# Designing a minibinder against a Rhodobacterales lectin MOA-related protein

Target sequence: MAKQVTKPVLETTFRNQFDSTDPHMKALVLASDTTFEMPSKTLFDEAYGFAKDAMPHGDTFSKVDFFDCDDFSYIFKGLISKWYQENRPHDLPLAIGISWGLFPGFGNNEIHSMNWVIFDSGELHWIEPQFVNGKAMHEAMRASDTSRDKLNFVLI

Starting binder: GKKFLKKLARLYKKLDGDEEENKMVDEVLENANEGFTDQTAKILLQFYEQFKDDPEMMEQLKKMMRGFFRGALYLVELDEAKN

This is the structural model for those sequences.
């Protein structure tokens, strides 16, 4: 049986780890469902490979007139969902989403959008969905390996 | 279906649409994968209902909707290119 996480548990997890005193950085969680499947890392890596190959690849992240950081985050989430629908039937939506916030470990003090995933180990990972020359701008990282992240919104 | 996507499309056209973006929205509405895309539209409508009286949050919603429709269009076009 696949491991599951509920919306209230997600809300507690994000708020306990990422809430700040800034009223705009309250890690507000918006979800379409109440229960989600936490994917295995092994299977997710297959879906990631598909998504990476299908993502738009720009020459620069700062000069893509047709795409913003949240465009990429949405496309990435959609490609992962598409891969799972086609290759691994499952009854629950995945614990993968989009976040907006400040990610100082990625060198920016402006609001940025990143994907997140919670694996069946319980580990939260950040995923940079923007690619230049076939590589992500920043490698995927465990959230525990970054510091002072502050979240505005989390979407599932 | 496309229950929430239809609602979001009407909202976007009302709040931020111009002729070119309305054409994009209509293409997405006609061709998008109803499951994943409709679920995301539901989330954005929840955002609207919670923050519709907050001008700063409404500006954020407009950006999120634009990114959503641009991304959804990319997914539609990617599927068409495979055929």

All structures and binding effects described here come from computation, and none has been measured.

## Around target Y74 and the binder's helices 3 and 4

Step 1 changes the starting binder by F36W, M64F, F68I and A72M. Binder F36 rests against target Y74, G78 and S81, M64 against target W100 and L155, and F68 against target Y74, which A72 only grazes. The result is a far poorer predicted binder. Each new side chain finds a partner, but binder T37 loses its hydrogen bond to target Y74, and I43 and F47 lose some packing. The added bulk may disturb how the helices sit.

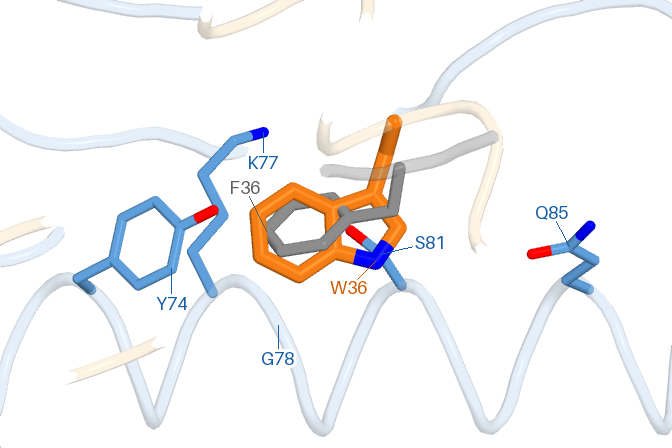
F36W is shown with target Y74, K77, G78, S81 and Q85, with the old side chain in gray, the new one in orange and the target's residues in blue. These views use one predicted model apiece and draw its polar contacts as dashes; only those that persist from model to model count as bonds in the text.

Step 2 makes K42D, Q60V, R70T and G71N. Binder K42 hydrogen-bonds to the backbone of target S32, Q60 lies against target F153, R70 meets target F66 and D71, and G71 skims target Y74 and I75. The set is computed to be highly unfavorable. The binder can no longer be placed reliably, so there are no contacts to interpret.

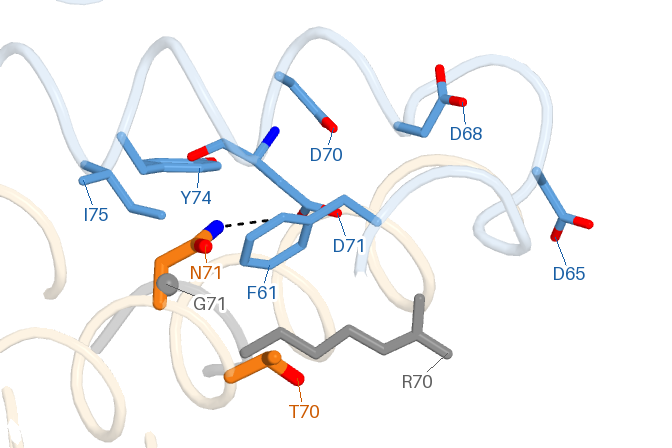
R70T and G71N are shown near target D68, D71, Y74 and I75.

Step 3 pairs L29V, at a helix 2 position with no lasting target contact, with G71A, where the glycine hardly reaches target Y74 and I75. This design outperforms the parent in silico and takes its place. A71 now packs against both residues, and binder M64 gains a backbone hydrogen bond to target Y74, although T37 loses its own. The methyl group plausibly fills a small gap and steadies helix 4, but L29V may also contribute.

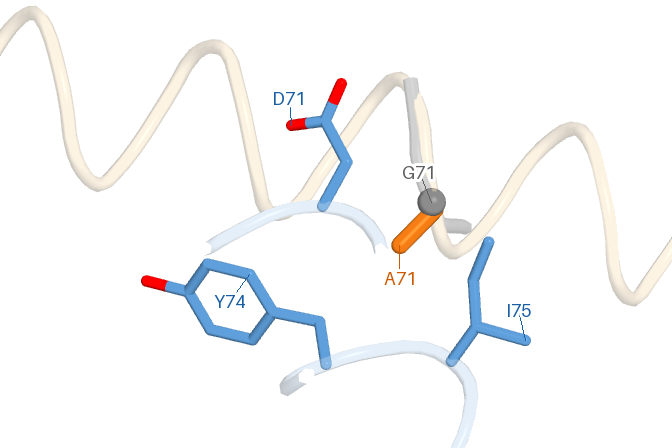
G71A is shown beside target D71, Y74 and I75.

Step 4 tries F36L and L44M. In the parent, F36 covers target K77 and G78, while L44 just brushes target Y74 and L155. The pair underperforms by a wide margin in silico. M44 reaches target Y74 and binder Q39 gains hydrogen bonds, but L36 sits over target S81 and K82 instead. A flat ring may suit the shallow surface at target G78 better than a branched chain does.

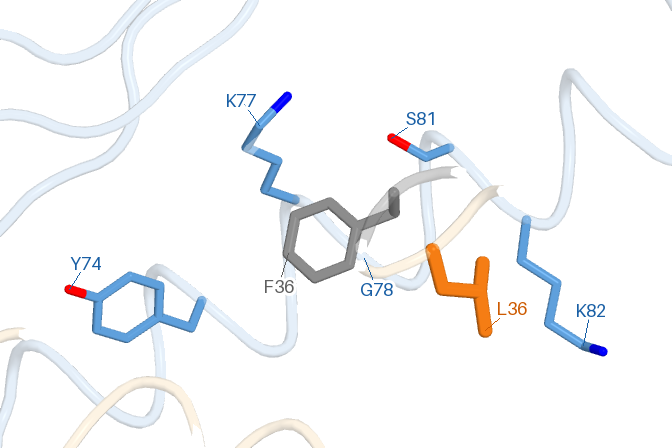
F36L is shown with target Y74, K77, G78, S81 and K82.

## Target L30, W100 and their surroundings

Step 5 introduces I43L and K82N. Binder I43 nestles among target L30, A31, S32 and L155, and binder K82 is in marginal contact with target F50. The changes are computed to be about neutral, and the parent stays. L43 keeps the same partners, suggesting that this site accepts either shape of an equally sized aliphatic side chain.

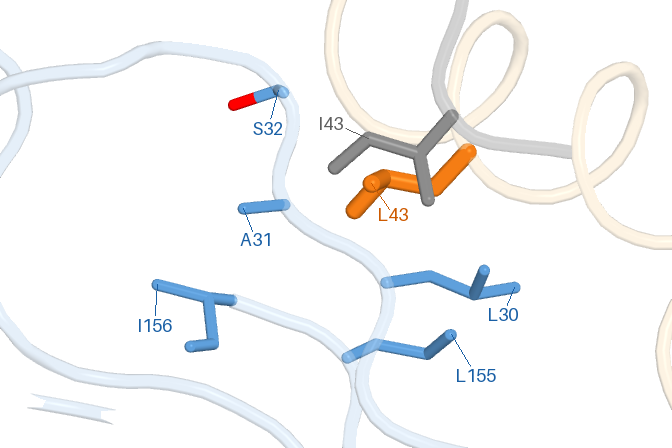
I43L is shown among target L30, A31, S32, L155 and I156.

Step 6 combines L44V with M64F. L44 lies at the edge of target Y74 and L155, and M64 packs against target W100 while its backbone hydrogen-bonds to target Y74. This is a much poorer predicted binder. F64 loses both interactions and only skims target D70 and Y74, while V44 stays peripheral. A rigid ring may fit badly where methionine can bend.

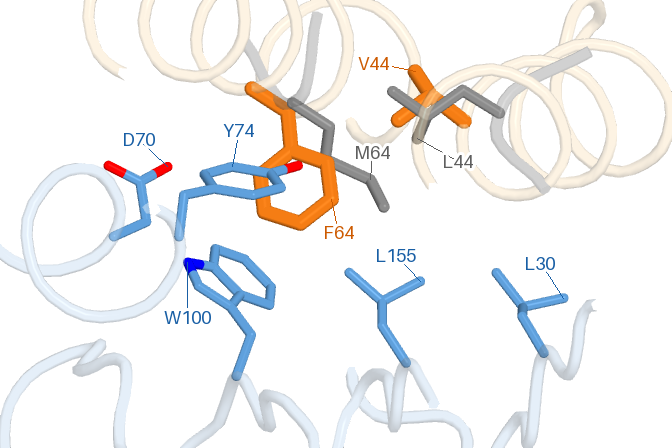
M64F and L44V are shown with target L30, D70, Y74, W100 and L155.

Step 7 makes F47V, M57E, M64H and R66N. Binder F47 and M57 both lean on target F153, F47 also on target L30, and M64 on target W100, while R66 has no regular partner. The combination is computed to be strongly unfavorable. H64 hydrogen-bonds to target D70 and W100 and reaches F153, but binder positions 47, 57 and 60 all let go of that ring. The new polar bonds probably cannot repay the lost hydrophobic cover.

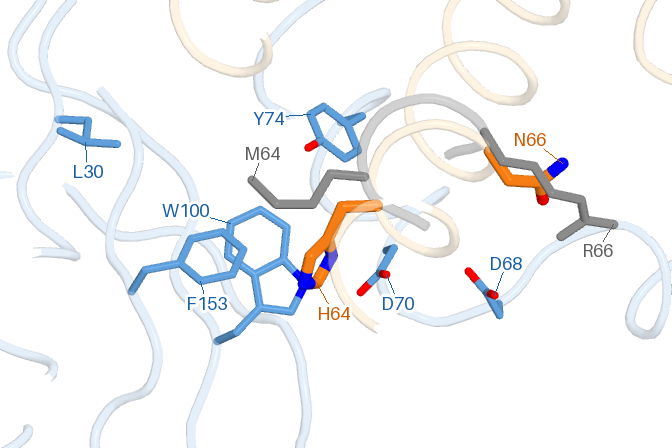
M64H and R66N are shown near target D68, D70, Y74, W100 and F153.

Step 8 tests Q39G, where the glutamine grazes target S32, and M64V, at the methionine between target Y74 and W100. The design greatly underperforms the parent in silico. V64 touches both rings, but the backbone hydrogen bond disappears, as does binder M57's contact with target F153. Glycine and valine are both weaker helix formers than the residues they replace, which may add to the cost.

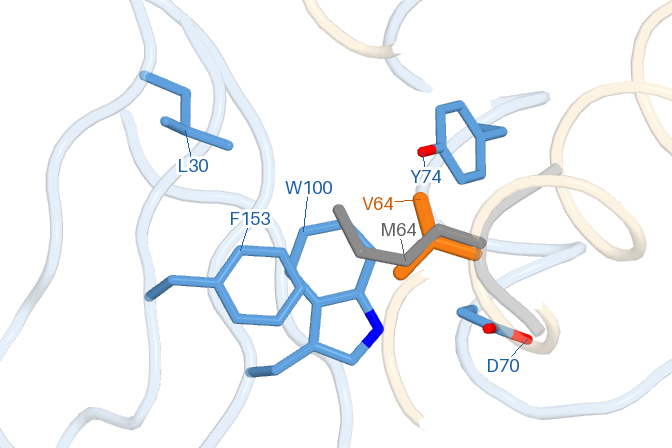
M64V is shown with target L30, D70, Y74, W100 and F153.

## The target loop at P56 and the binder's periphery

Step 9 brings in L44Y and Y74F. Binder L44 lightly touches target Y74 and L155. The binder's own Y74 packs against target P56, F61 and I75 and hydrogen-bonds to the backbone of target A54. A far poorer predicted binder results. F74 keeps the packing but has no hydroxyl for that bond, and Y44 engages target Y74 as binder T40 loses it. Either the missing bond or crowding at position 44 could be responsible.

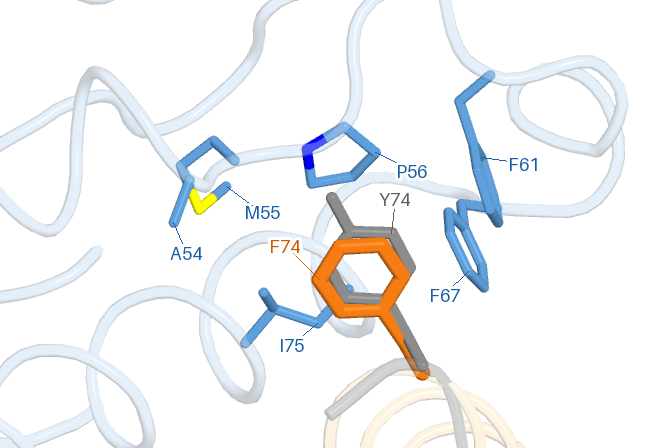
Binder Y74F is shown with target A54, P56, F61, F67 and I75.

Step 10 makes E34D, in a binder loop with no lasting target contact, and K82N, at the lysine that brushes target F50. The pair is computed to be favorable and becomes the parent. Neither new residue holds on to the target, so the contacts do not explain the gain. K82N was also in the neutral step 5, which hints at E34D without isolating it.

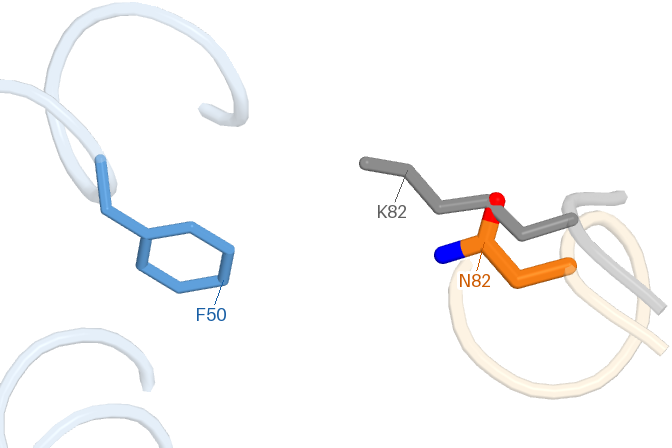
Binder K82N is shown with target F50.

Step 11 applies N31K and D79E. Binder N31 has no stable partner on the target, whereas D79 forms a salt bridge with target K82. The design performs about level with the parent in silico and is not adopted. Neither K31 nor E79 makes a persistent contact, so the salt bridge appears dispensable, as charge pairs exposed to water often are.

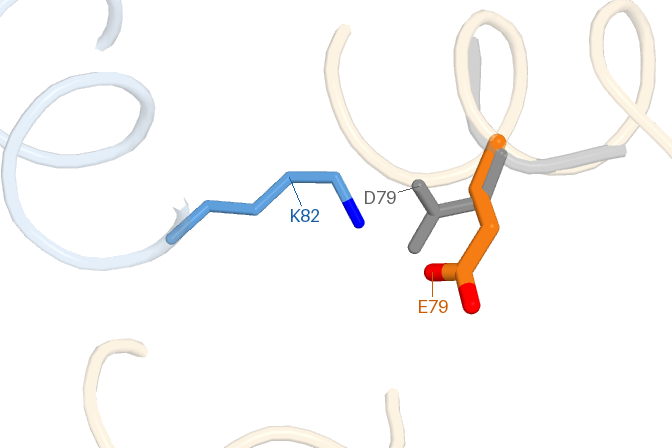
D79E is shown with target K82.

## Along binder helix 3

Step 12 makes F36H, L44V, Q46N and F47I. F36 lies on target K77 and G78, and F47 on target L30 and F153, while L44 skims target Y74 and Q46 skims target A31 and S32. Together the changes are computed to be very unfavorable. H36 shifts to target S81 and K82, I47 trades target F153 for L155, and the unchanged binder I43 loses target L30, A31 and S32. Helix 3 seems to slip from its seat.

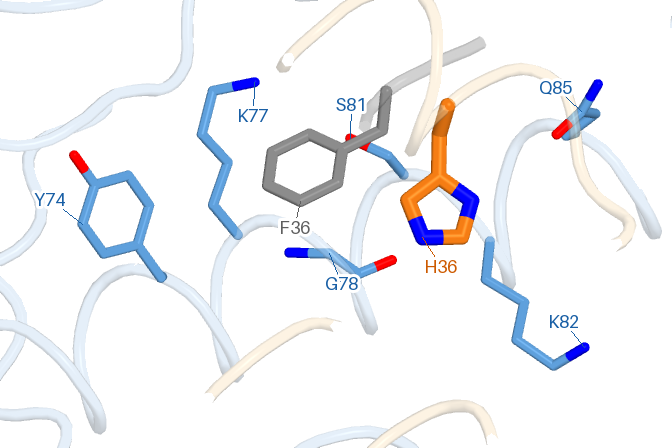
F36H is shown with target Y74, K77, G78, S81, K82 and Q85.

Step 13 couples I43V with R70L. I43 fills the site at target L30, A31, S32 and L155, and R70 forms salt bridges with target D68 and D71 and a hydrogen bond to the backbone of target F66. The outcome is a poorer predicted binder. V43 retains its partners, while L70 exchanges the polar bonds for packing against target F67. A looser fit at 43 or a nonpolar group beside the aspartates could account for the decline.

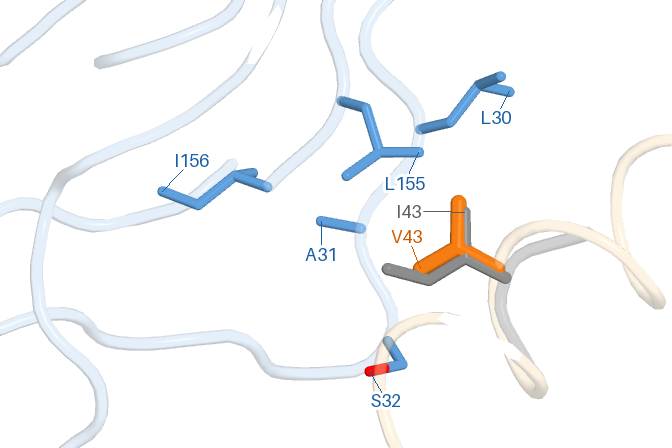
I43V is shown among target L30, A31, S32, L155 and I156.

## Binder helix 4 and the charged rim

Step 14 tries Y74I and D79F. Binder Y74 bonds to the backbone of target A54 and rests on target P56, F67 and I75, and D79 pairs with target K82. This variant underperforms in silico. I74 keeps target F67 and I75 but no longer reaches A54 or P56, and F79 lies against the target lysine. Since step 11 tolerated losing the salt bridge, the tyrosine is the likelier cause.

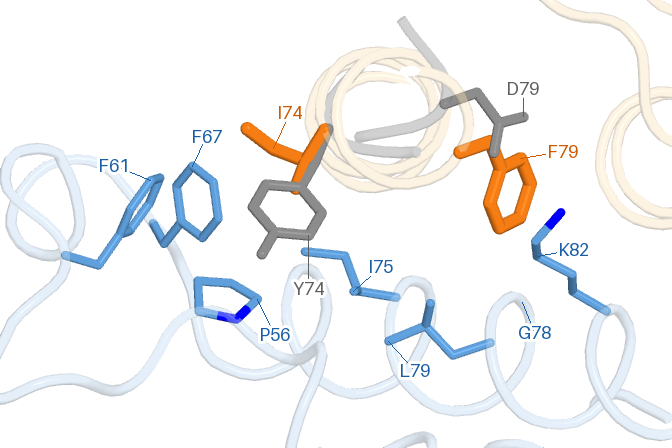
Binder Y74I and D79F are shown with target P56, F67, I75 and K82.

Step 15 combines F47Y, Q60F, L75R and D79V. F47 contacts target L30 and F153, Q60 target F153, L75 target L79, and D79 target K82. The design is a much poorer predicted binder. Y47 keeps its partners and F60 adds target W100 and I111, but R75 leaves target L79 for G78, and V79 makes no lasting contact. Putting a charge in place of leucine packing may be costly, though crowding by F60 is also possible.

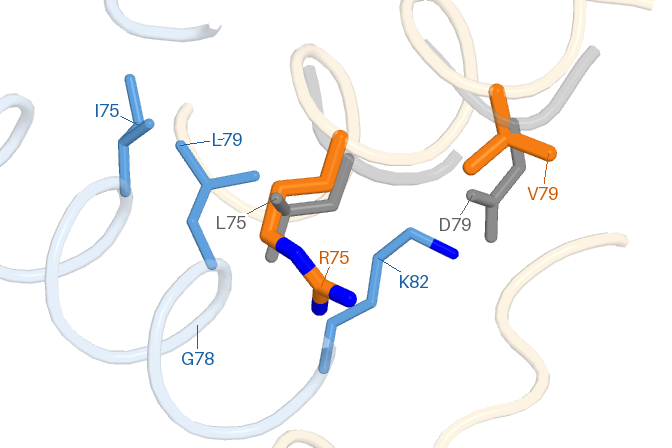
L75R and D79V are shown with target I75, G78, L79 and K82.

Step 16 pairs F47Y, at the ring on target L30 and F153, with R70E, at the arginine bonded to target F66, D68 and D71. In silico, the design roughly matches the parent, which is retained. Y47 packs as before, and E70 puts a negative charge near target D71. Unless the effects cancel, the tyrosine is tolerated and the arginine's salt bridges matter little, so their loss is a weak explanation for step 13.

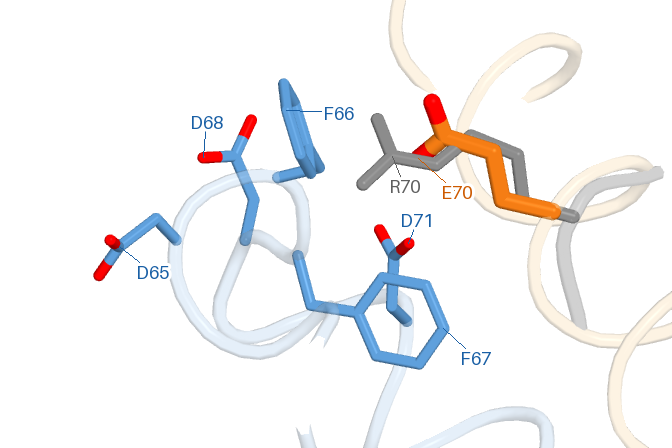
R70E is shown with target D65, F66, F67, D68 and D71.

## Near target S32 and the nearby aspartates

Step 17 makes I43S, L44I, E56Q and R66N. I43 sits among target L30, A31, S32 and L155, L44 grazes target Y74, E56 touches target H24, and R66 pairs with target D68. The set underperforms heavily in silico. S43 hydrogen-bonds to the backbone of target S32 and I156 but gives up L30 and A31. I44 packs against target Y74, while Q56 and N66 disengage. Serine is probably too small and polar for position 43, although the other changes may share the cost.

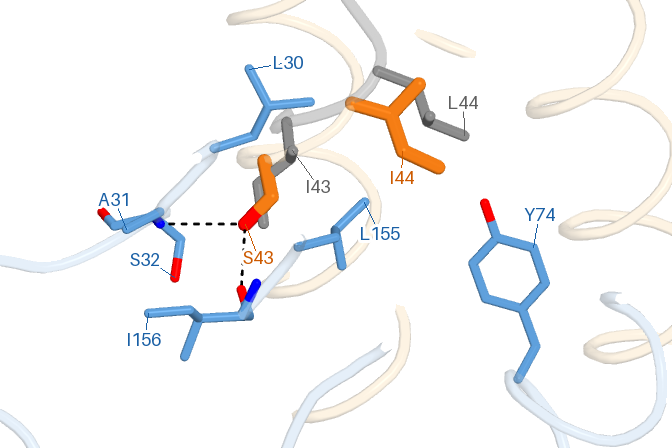
I43S and L44I are shown with target L30, A31, S32, Y74, L155 and I156.

Step 18 introduces D38F, Q39D, Q50E and K63H. Binder D38 and Q50 have no regular target partners, Q39 brushes target S32 and D33, and K63 only just reaches target D70. The result is a better predicted binder, and these changes are kept. H63 packs against target D68 and hydrogen-bonds to target D70, and binder F36 regains target Y74. F38 and E50 make no steady contact, while D39 sits near the like-charged target D33. H63 is a plausible source of the gain, but it is not tested alone.

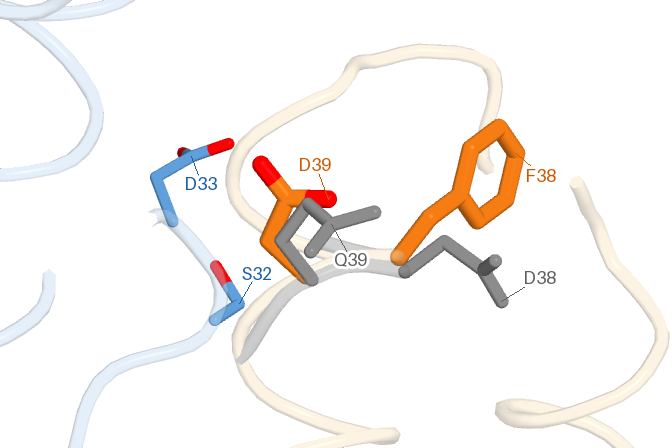
Q39D and D38F are shown near target S32 and D33.

## What the target wants from a binder

The best design comes from step 18 and carries L29V, E34D, D38F, Q39D, Q50E, K63H, G71A and K82N. It is a far better predicted binder than the start, with a confidently modelled interface.

Final binder: GKKFLKKLARLYKKLDGDEEENKMVDEVVENANDGFTFDTAKILLQFYEEFKDDPEMMEQLKHMMRGFFRAALYLVELDEANN

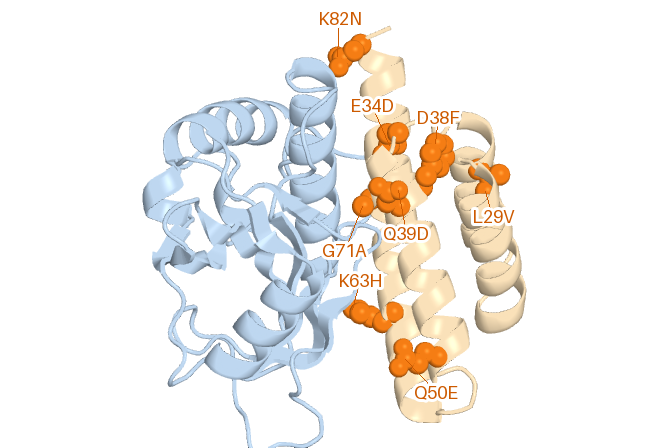
The whole final complex has the target in pale blue and the binder in pale orange, with side chains that differ from the start as orange spheres.

The predictions favor close hydrophobic packing by binder helices 3 and 4, though most evidence comes from combined changes. On helix 3, they favor phenylalanine at 36 over target Y74, K77 and G78, isoleucine or leucine at 43 against target L30 and L155, and phenylalanine or tyrosine at 47 against target F153. Leucine 44 makes little contact, yet every design replacing it is computed to be far poorer.

On helix 4, they favor flexible methionine at 64 beside target W100, small alanine at 71 against target Y74 and I75, tyrosine at 74 bonding to the backbone of target A54, and leucine at 75 on target L79. Histidine at 63 appears to suit target D68 and D70, while the salt bridges from binder positions 70 and 79 seem optional.

The predictions argue against shrinking the hydrophobic anchors, making them polar, or adding bulk merely to gain contacts. Several designs form new hydrogen bonds and still underperform in silico, apparently because they disturb the packing around them.